# Shaping a minibinder against ribonuclease VapC

The target is ribonuclease VapC from Bdellovibrio sp., or possibly one domain of it.

Target sequence: MVVDSSVWIELLSGGPLQSRCQTAIQRQTLRVPTLVLFEVYRKLKGKISEDMAMEAVAALSRYEVLDLTREVAMLAGDFSLEYQLGMADAMVLAHARHLNDVLLTLDNDFRSLPGAVLISP

The site is mostly helical, with the target's Trp8, Leu11 and Leu12 beside a stretch of nonpolar and charged residues running from Glu50 to Tyr63. A 78-residue minibinder meets it mainly through its third and fourth helices.

Starting design: SVVEKAKKAKSLEEAEDVIRDYFRALGHEEAAKSGVHIAQIFYKHMGGLTLEEIVLDAIERAEMVRRYREYKRGKLRQ

Predicted structure:
Amino acid sequence: MVVDSSVWIELLSGGPLQSRCQTAIQRQTLRVPTLVLFEVYRKLKGKISEDMAMEAVAALSRYEVLDLTREVAMLAGDFSLEYQLGMADAMVLAHARHLNDVLLTLDNDFRSLPGAVLISP
Amino acid sequence: SVVEKAKKAKSLEEAEDVIRDYFRALGHEEAAKSGVHIAQIFYKHMGGLTLEEIVLDAIERAEMVRRYREYKRGKLRQ
Repeated sequence: MVVDSSVWIELLSGGPLQSRCQTAIQRQTLRVPTLVLFEVYRKLKGKISEDMAMEAVAALSRYEVLDLTREVAMLAGDFSLEYQLGMADAMVLAHARHLNDVLLTLDNDFRSLPGAVLISP
Repeated sequence: SVVEKAKKAKSLEEAEDVIRDYFRALGHEEAAKSGVHIAQIFYKHMGGLTLEEIVLDAIERAEMVRRYREYKRGKLRQ
């Protein structure tokens, strides 16, 4: 399961969907693209502190961290055109598809897209 | 040792104290709050982690953070 930054931020900040995110990741093999580490770091540094951002990225590094490869980058380009996704969204979806896995996300931009599991209110 | 202290933690509060003491010994007292917060979230909400495991994870994270600070200092001095 590739886990989007929106899910990690919900879990780490104690948002209203925290328990649903917890249930969705239980007993799953979790994978974290380096782009997700960037998004988590940037968000937490801007909203809380650099210390929290560094601790969060260190905690997420216990899972399988996925580097952006040539094949994933090209697949993301295809998805960006096909699904009219921004670069970041297309890249995380491509990581999940490359591994024949699902993307877990809170981001409504993924609603009804193949391979995306949306957690919503 | 810190490993032995991690094995002896009988509550989340004891595990948090072991983590705080480790951060303070490194001279990272302000970072201790963030390190404890992440440990609390993982213990309470991520599932499957023992008190010993969250302490050992926090120690490993403290080392990773120390390495990143050193790395960044080297890159920003240019």

All structures here are computed rather than measured, so read every effect on binding as a prediction.

## From the target's Leu12 to Glu50

What is the expected effect of I41M/F42Y on the starting design? It should enhance binding. The binder's Ile41 touches only target Leu12, whereas Met41 also reaches Met52, Glu55 and Ala56. Tyr42 gives up target Tyr63, keeps Ala59 and Arg62, and adds a hydrogen bond to the Ala59 backbone. The pose shifts, letting binder Ser34 and His37 hydrogen-bond to Glu55. Either mutation could be responsible, and both carry forward in the best design so far.

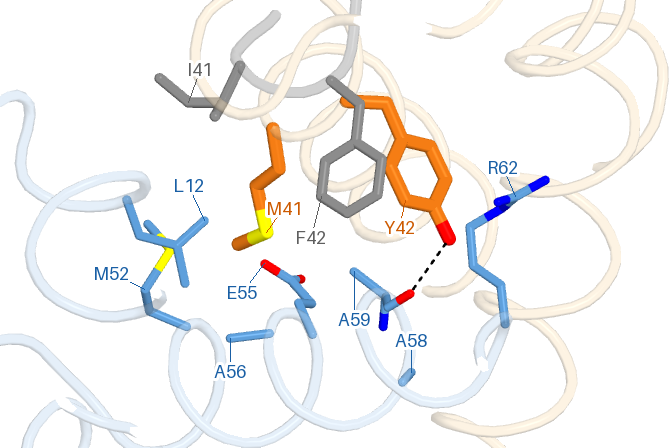
I41M/F42Y near target Leu12, Met52, Ala56 and Ala59, with old side chains gray, new ones orange and target residues blue. Throughout, dashed lines are the polar contacts of just the one model drawn; the text goes by what most predictions agree on, which may be fewer bonds.

Does binding get worse or better with M41F? Worse, most likely. The ring keeps target Leu12 but trades Met52, Glu55 and Ala56 for Trp8, Ala59 and Leu60, while binder His45 loses backbone hydrogen bonds. A flexible chain seems to fit here better than a rigid ring. Met41 stays.

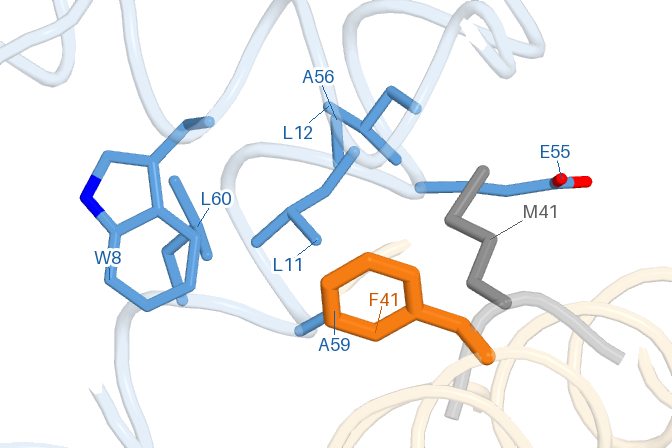
M41F among target Trp8, Leu12, Ala59 and Leu60.

Is K72R worth making? Not for binding, as little change is expected. Arginine, like lysine, forms a salt bridge with target Glu50 and a hydrogen bond to Tyr41, and sits near the like-charged Lys45. Either positive side chain appears to serve, and Lys72 remains.

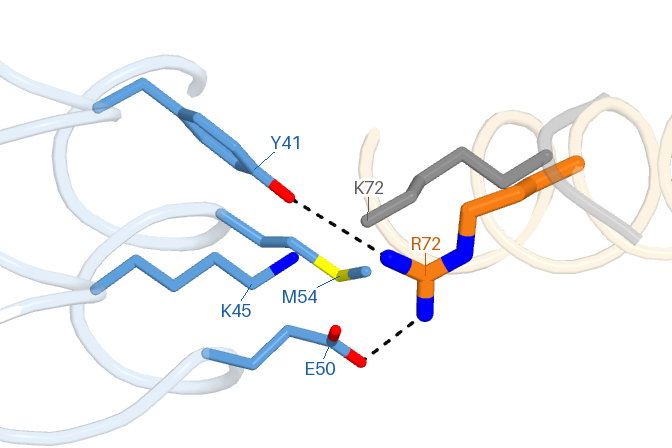
K72R beside target Tyr41, Lys45 and Glu50.

True or false: compared with the best design so far, M41R/R69F changes binding very little. False; predicted binding deteriorates sharply. Of methionine's target partners, Arg41 retains only Leu12. Phe69 lies against target Glu50, Asp51 and Met54 but cannot replace the salt bridge to Asp51. Both losses may contribute, and the pair is dropped.

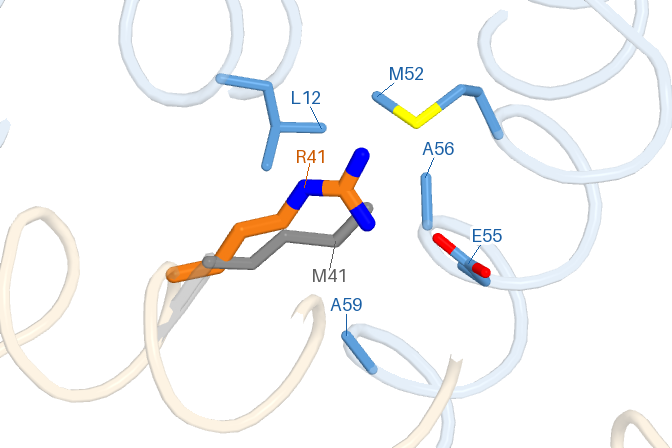
M41R with target Leu12, Met52, Glu55 and Ala56.

## Around the target's Ala58 to Arg62

What should M64Q do to binding? It is expected to have essentially no effect. Glutamine still rests on target Ala58 and turns the packing against Ser61 into a hydrogen bond, perhaps an even exchange. The binder keeps Met64.

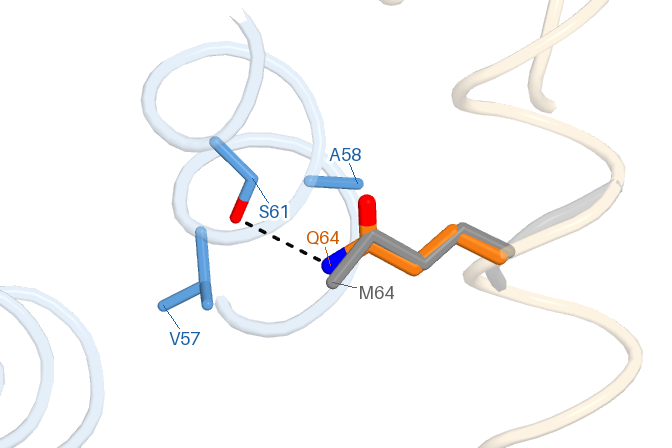
M64Q near target Val57, Ala58 and Ser61.

Is binding better or worse with M41T/L49K? Much worse, most likely. The short Thr41 only grazes target Leu12 and no longer reaches Met52, Glu55 or Ala56. Lys49 still lies against target Arg62 but brings a like charge to it. Lost packing and repulsion are both plausible causes, and neither mutation is kept.

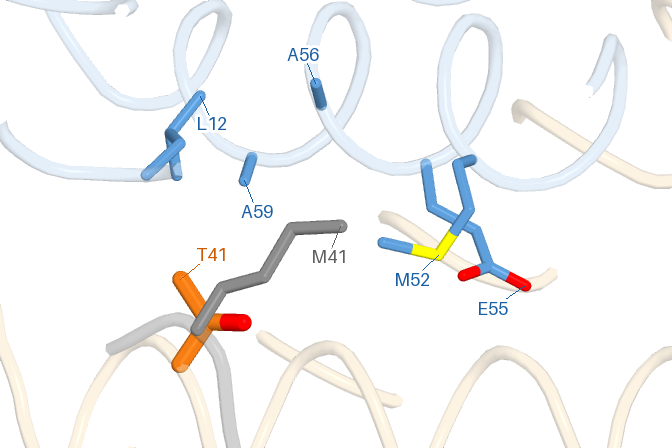
M41T with target Leu12, Met52, Glu55 and Ala56.

Would Y42L be worth trying? Probably not; binding is predicted to fall. Leucine hardly reaches target Ala59 and Arg62, and has no hydroxyl to bond with the Ala59 backbone. This lone mutation suggests that tyrosine's reach, its polar tip or both matter, so Tyr42 stays.

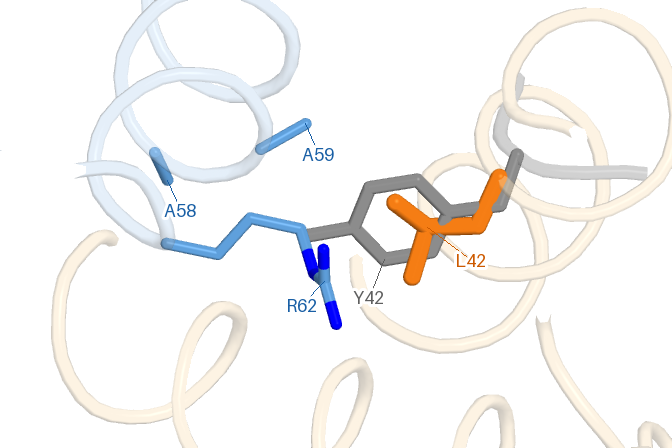
Y42L beside target Ala58, Ala59 and Arg62.

True or false: R61I/V65A leaves binding much as it is. False; the prediction is far worse. In the best design so far, binder Arg61 contacts target Ala58 and Arg62 and hydrogen-bonds to the Ser61 backbone, while Val65 covers Met54 and Glu55. The candidate yields no reliable bound structure, so its contacts cannot explain the loss, and it is set aside.

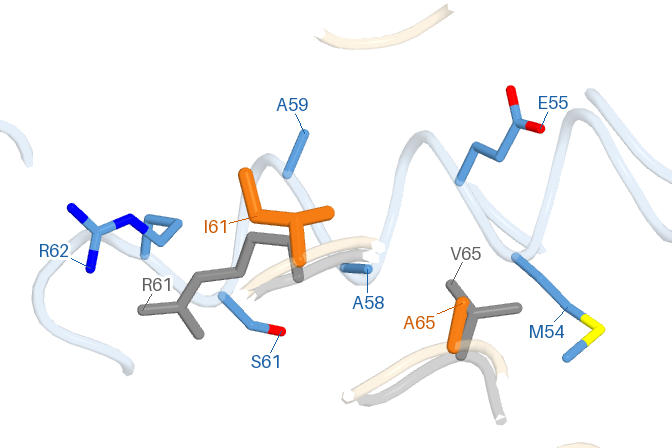
R61I/V65A with target Met54, Glu55, Ala58, Ser61 and Arg62.

## The target's Glu55 and its neighbors

What effect is expected from H37T/V65K? It should diminish binding. Thr37 touches target Met52 and Glu55 but loses histidine's hydrogen bond to Glu55. Lys65 preserves valine's contacts and adds salt bridges to target Asp51 and Glu55. New charge pairs evidently do not guarantee a better candidate, and this one is dropped.

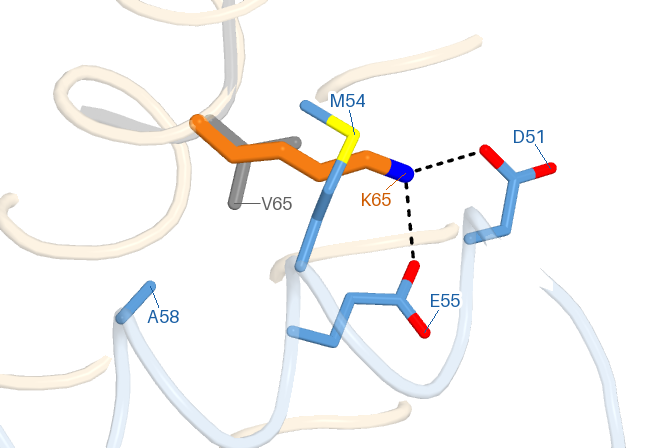
V65K near target Asp51, Met54 and Glu55.

Does D57Q/V65K make binding worse or better? Far worse, most likely. Neutral glutamine cannot form the salt bridge that binder Asp57 makes with target Arg62. That may matter, but the model finds no dependable placement for this candidate, and Lys65 could share the blame. Asp57 and Val65 remain.

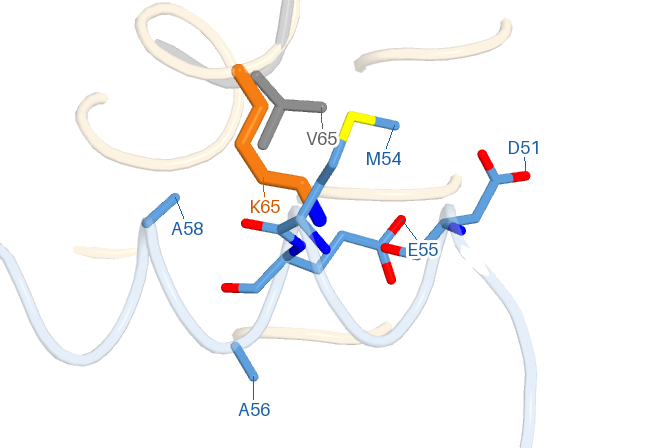
V65K laid onto the earlier design's pose, near target Asp51, Met54 and Glu55.

Is S34G/R61E worth it? Probably not; a steep fall in binding is predicted. Gly34 lacks serine's hydrogen bond to target Glu55. Glu61 touches target Ala58 and Ser61 but loses Arg62 and the backbone hydrogen bond, and adds negative charge to an already acidic interface. The two effects cannot be separated, and neither mutation carries forward.

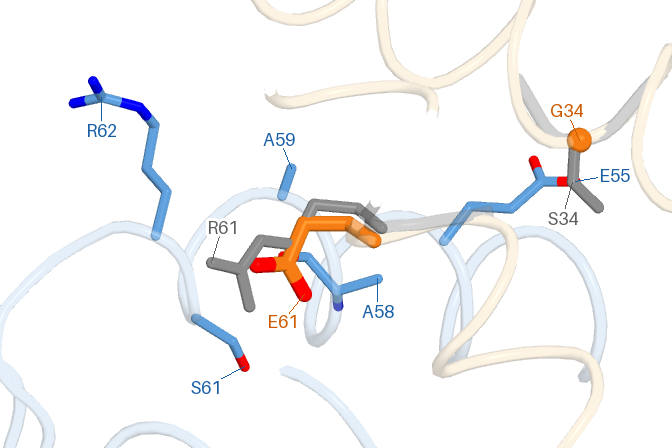
R61E/S34G with target Glu55, Ala58, Ser61 and Arg62.

True or false: K44Q/M64E changes binding very little. True, by prediction. Binder position 44 only brushes target Gln18 and Gln22, before and after. Glu64 loosens methionine's contact with Ala58 and Ser61 at no apparent cost. Both positions seem tolerant, and the best design so far stands.

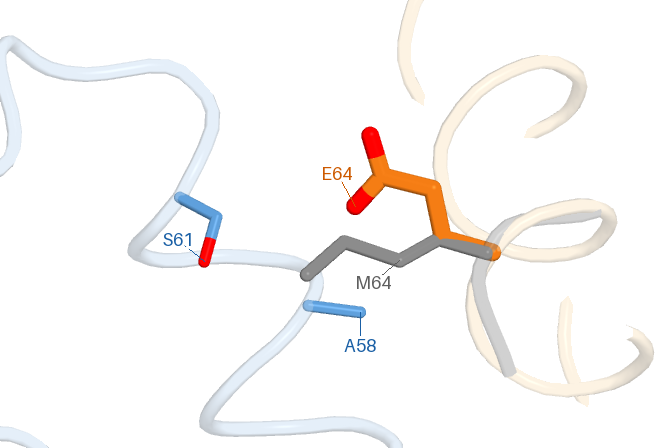
M64E beside target Ala58 and Ser61.

What should we expect from Y42L/R61S? Weaker predicted binding. Leu42 again loses tyrosine's hold on target Ala59 and Arg62, while Ser61 of the binder touches Ala58 and hydrogen-bonds to its backbone. Because Y42L alone also does worse, the serine need not be at fault. The pair is not kept.

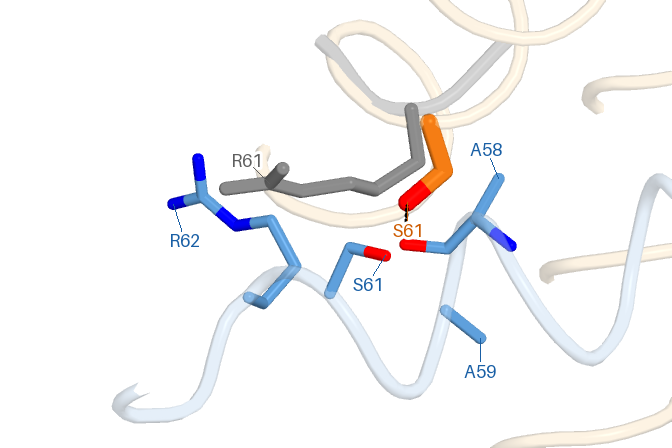
R61S near target Ala58, Ala59, Ser61 and Arg62.

Does binding get better or worse with V65M? Worse, most likely. Methionine covers the same target residues as valine, Met54 and Glu55, while binder Met41 loses touch with Met52. The longer chain may nudge the helices out of place, though the contacts do not settle this. Val65 stays.

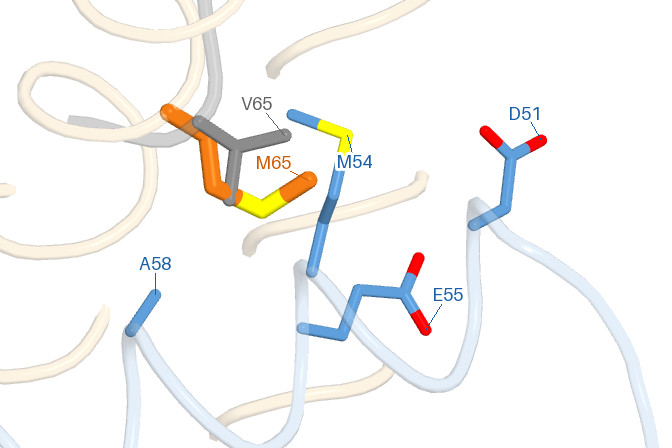
V65M against target Met54 and Glu55.

## Along the binder's fourth helix

Is H37N/K72I worth making? Probably not; binding is predicted to drop a long way. Asn37 keeps the hydrogen bond to target Glu55, but Ile72 makes no lasting contact, giving up Glu50 and Tyr41. Binder His45 also loses backbone hydrogen bonds. The missing salt bridge is a reasonable suspect, though untested alone, and both mutations are discarded.

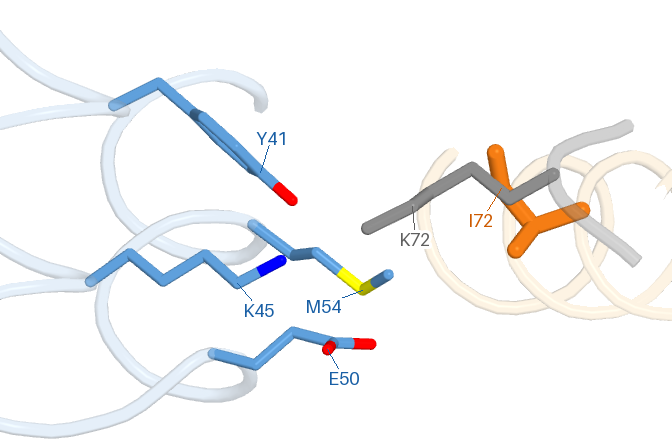
K72I with target Tyr41, Lys45 and Glu50.

True or false: R61G makes very little difference to binding. False; predicted binding improves. Glycine scarcely touches target Ala58 and gives up arginine's contacts with Ser61 and Arg62, while binder Lys72 loses its hydrogen bond to Tyr41. These losses do not explain a gain. Removing bulk and a positive charge beside target Arg62 may help. Gly61 joins the best design so far.

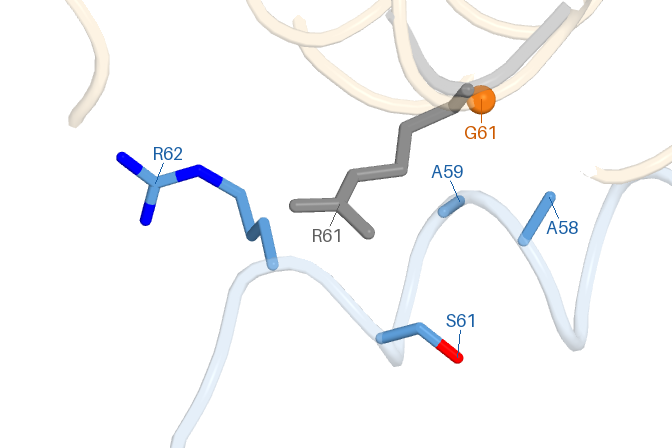
R61G near target Ala58, Ser61 and Arg62.

What is the expected effect of Y68E? Essentially none. Glutamate rests on target Met54 as tyrosine does, and binder Lys72 regains its bond to Tyr41. The aromatic ring appears dispensable, but without a gain, Tyr68 remains.

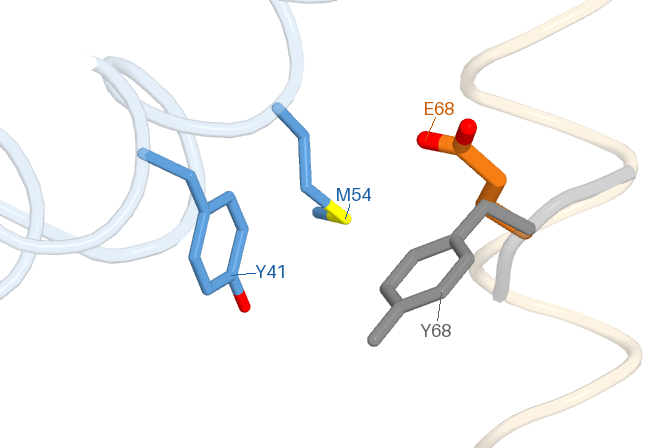
Y68E beside target Tyr41 and Met54.

## The whole interface

The best design overall carries I41M/F42Y/R61G. It is predicted to bind far better than the starting design, and its interface is modeled with confidence.

Final design: SVVEKAKKAKSLEEAEDVIRDYFRALGHEEAAKSGVHIAQMYYKHMGGLTLEEIVLDAIEGAEMVRRYREYKRGKLRQ

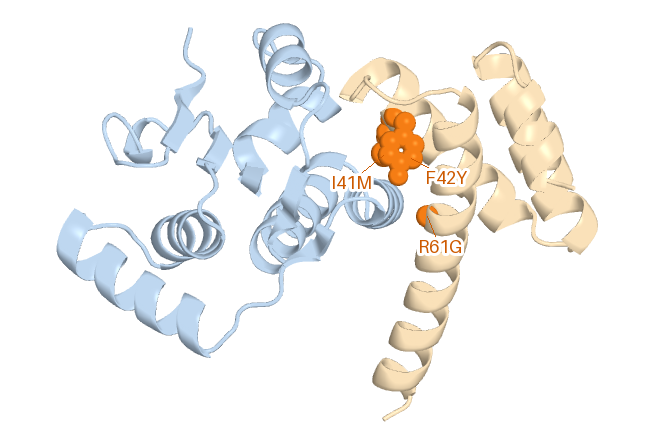
The final complex, with the target pale blue, the binder pale orange and side chains that differ from the start as orange spheres.

On the binder's third helix, the predictions favor a long, flexible, nonpolar methionine at 41, spanning target Leu12, Met52 and Ala56, and tyrosine at 42, reaching Ala59 and Arg62. On the fourth, they favor glycine at 61 and compact valine at 65. Positions 44, 64 and 68 tolerate the polar replacements tried.

Around this core, they favor keeping binder Ser34 and His37 as hydrogen-bond partners for target Glu55, and keeping opposite charges paired: binder Asp57 with target Arg62, Arg69 with Asp51, and lysine or arginine at 72 with Glu50. That advice is less certain, since these bonds are disturbed only alongside other mutations.

The clearest things to avoid are phenylalanine at 41, leucine at 42 and methionine at 65, each predicted to weaken binding by itself. Threonine or arginine at 41, lysine at 49 or 65, and isoleucine or glutamate at 61 are suspect, though seen only in combinations.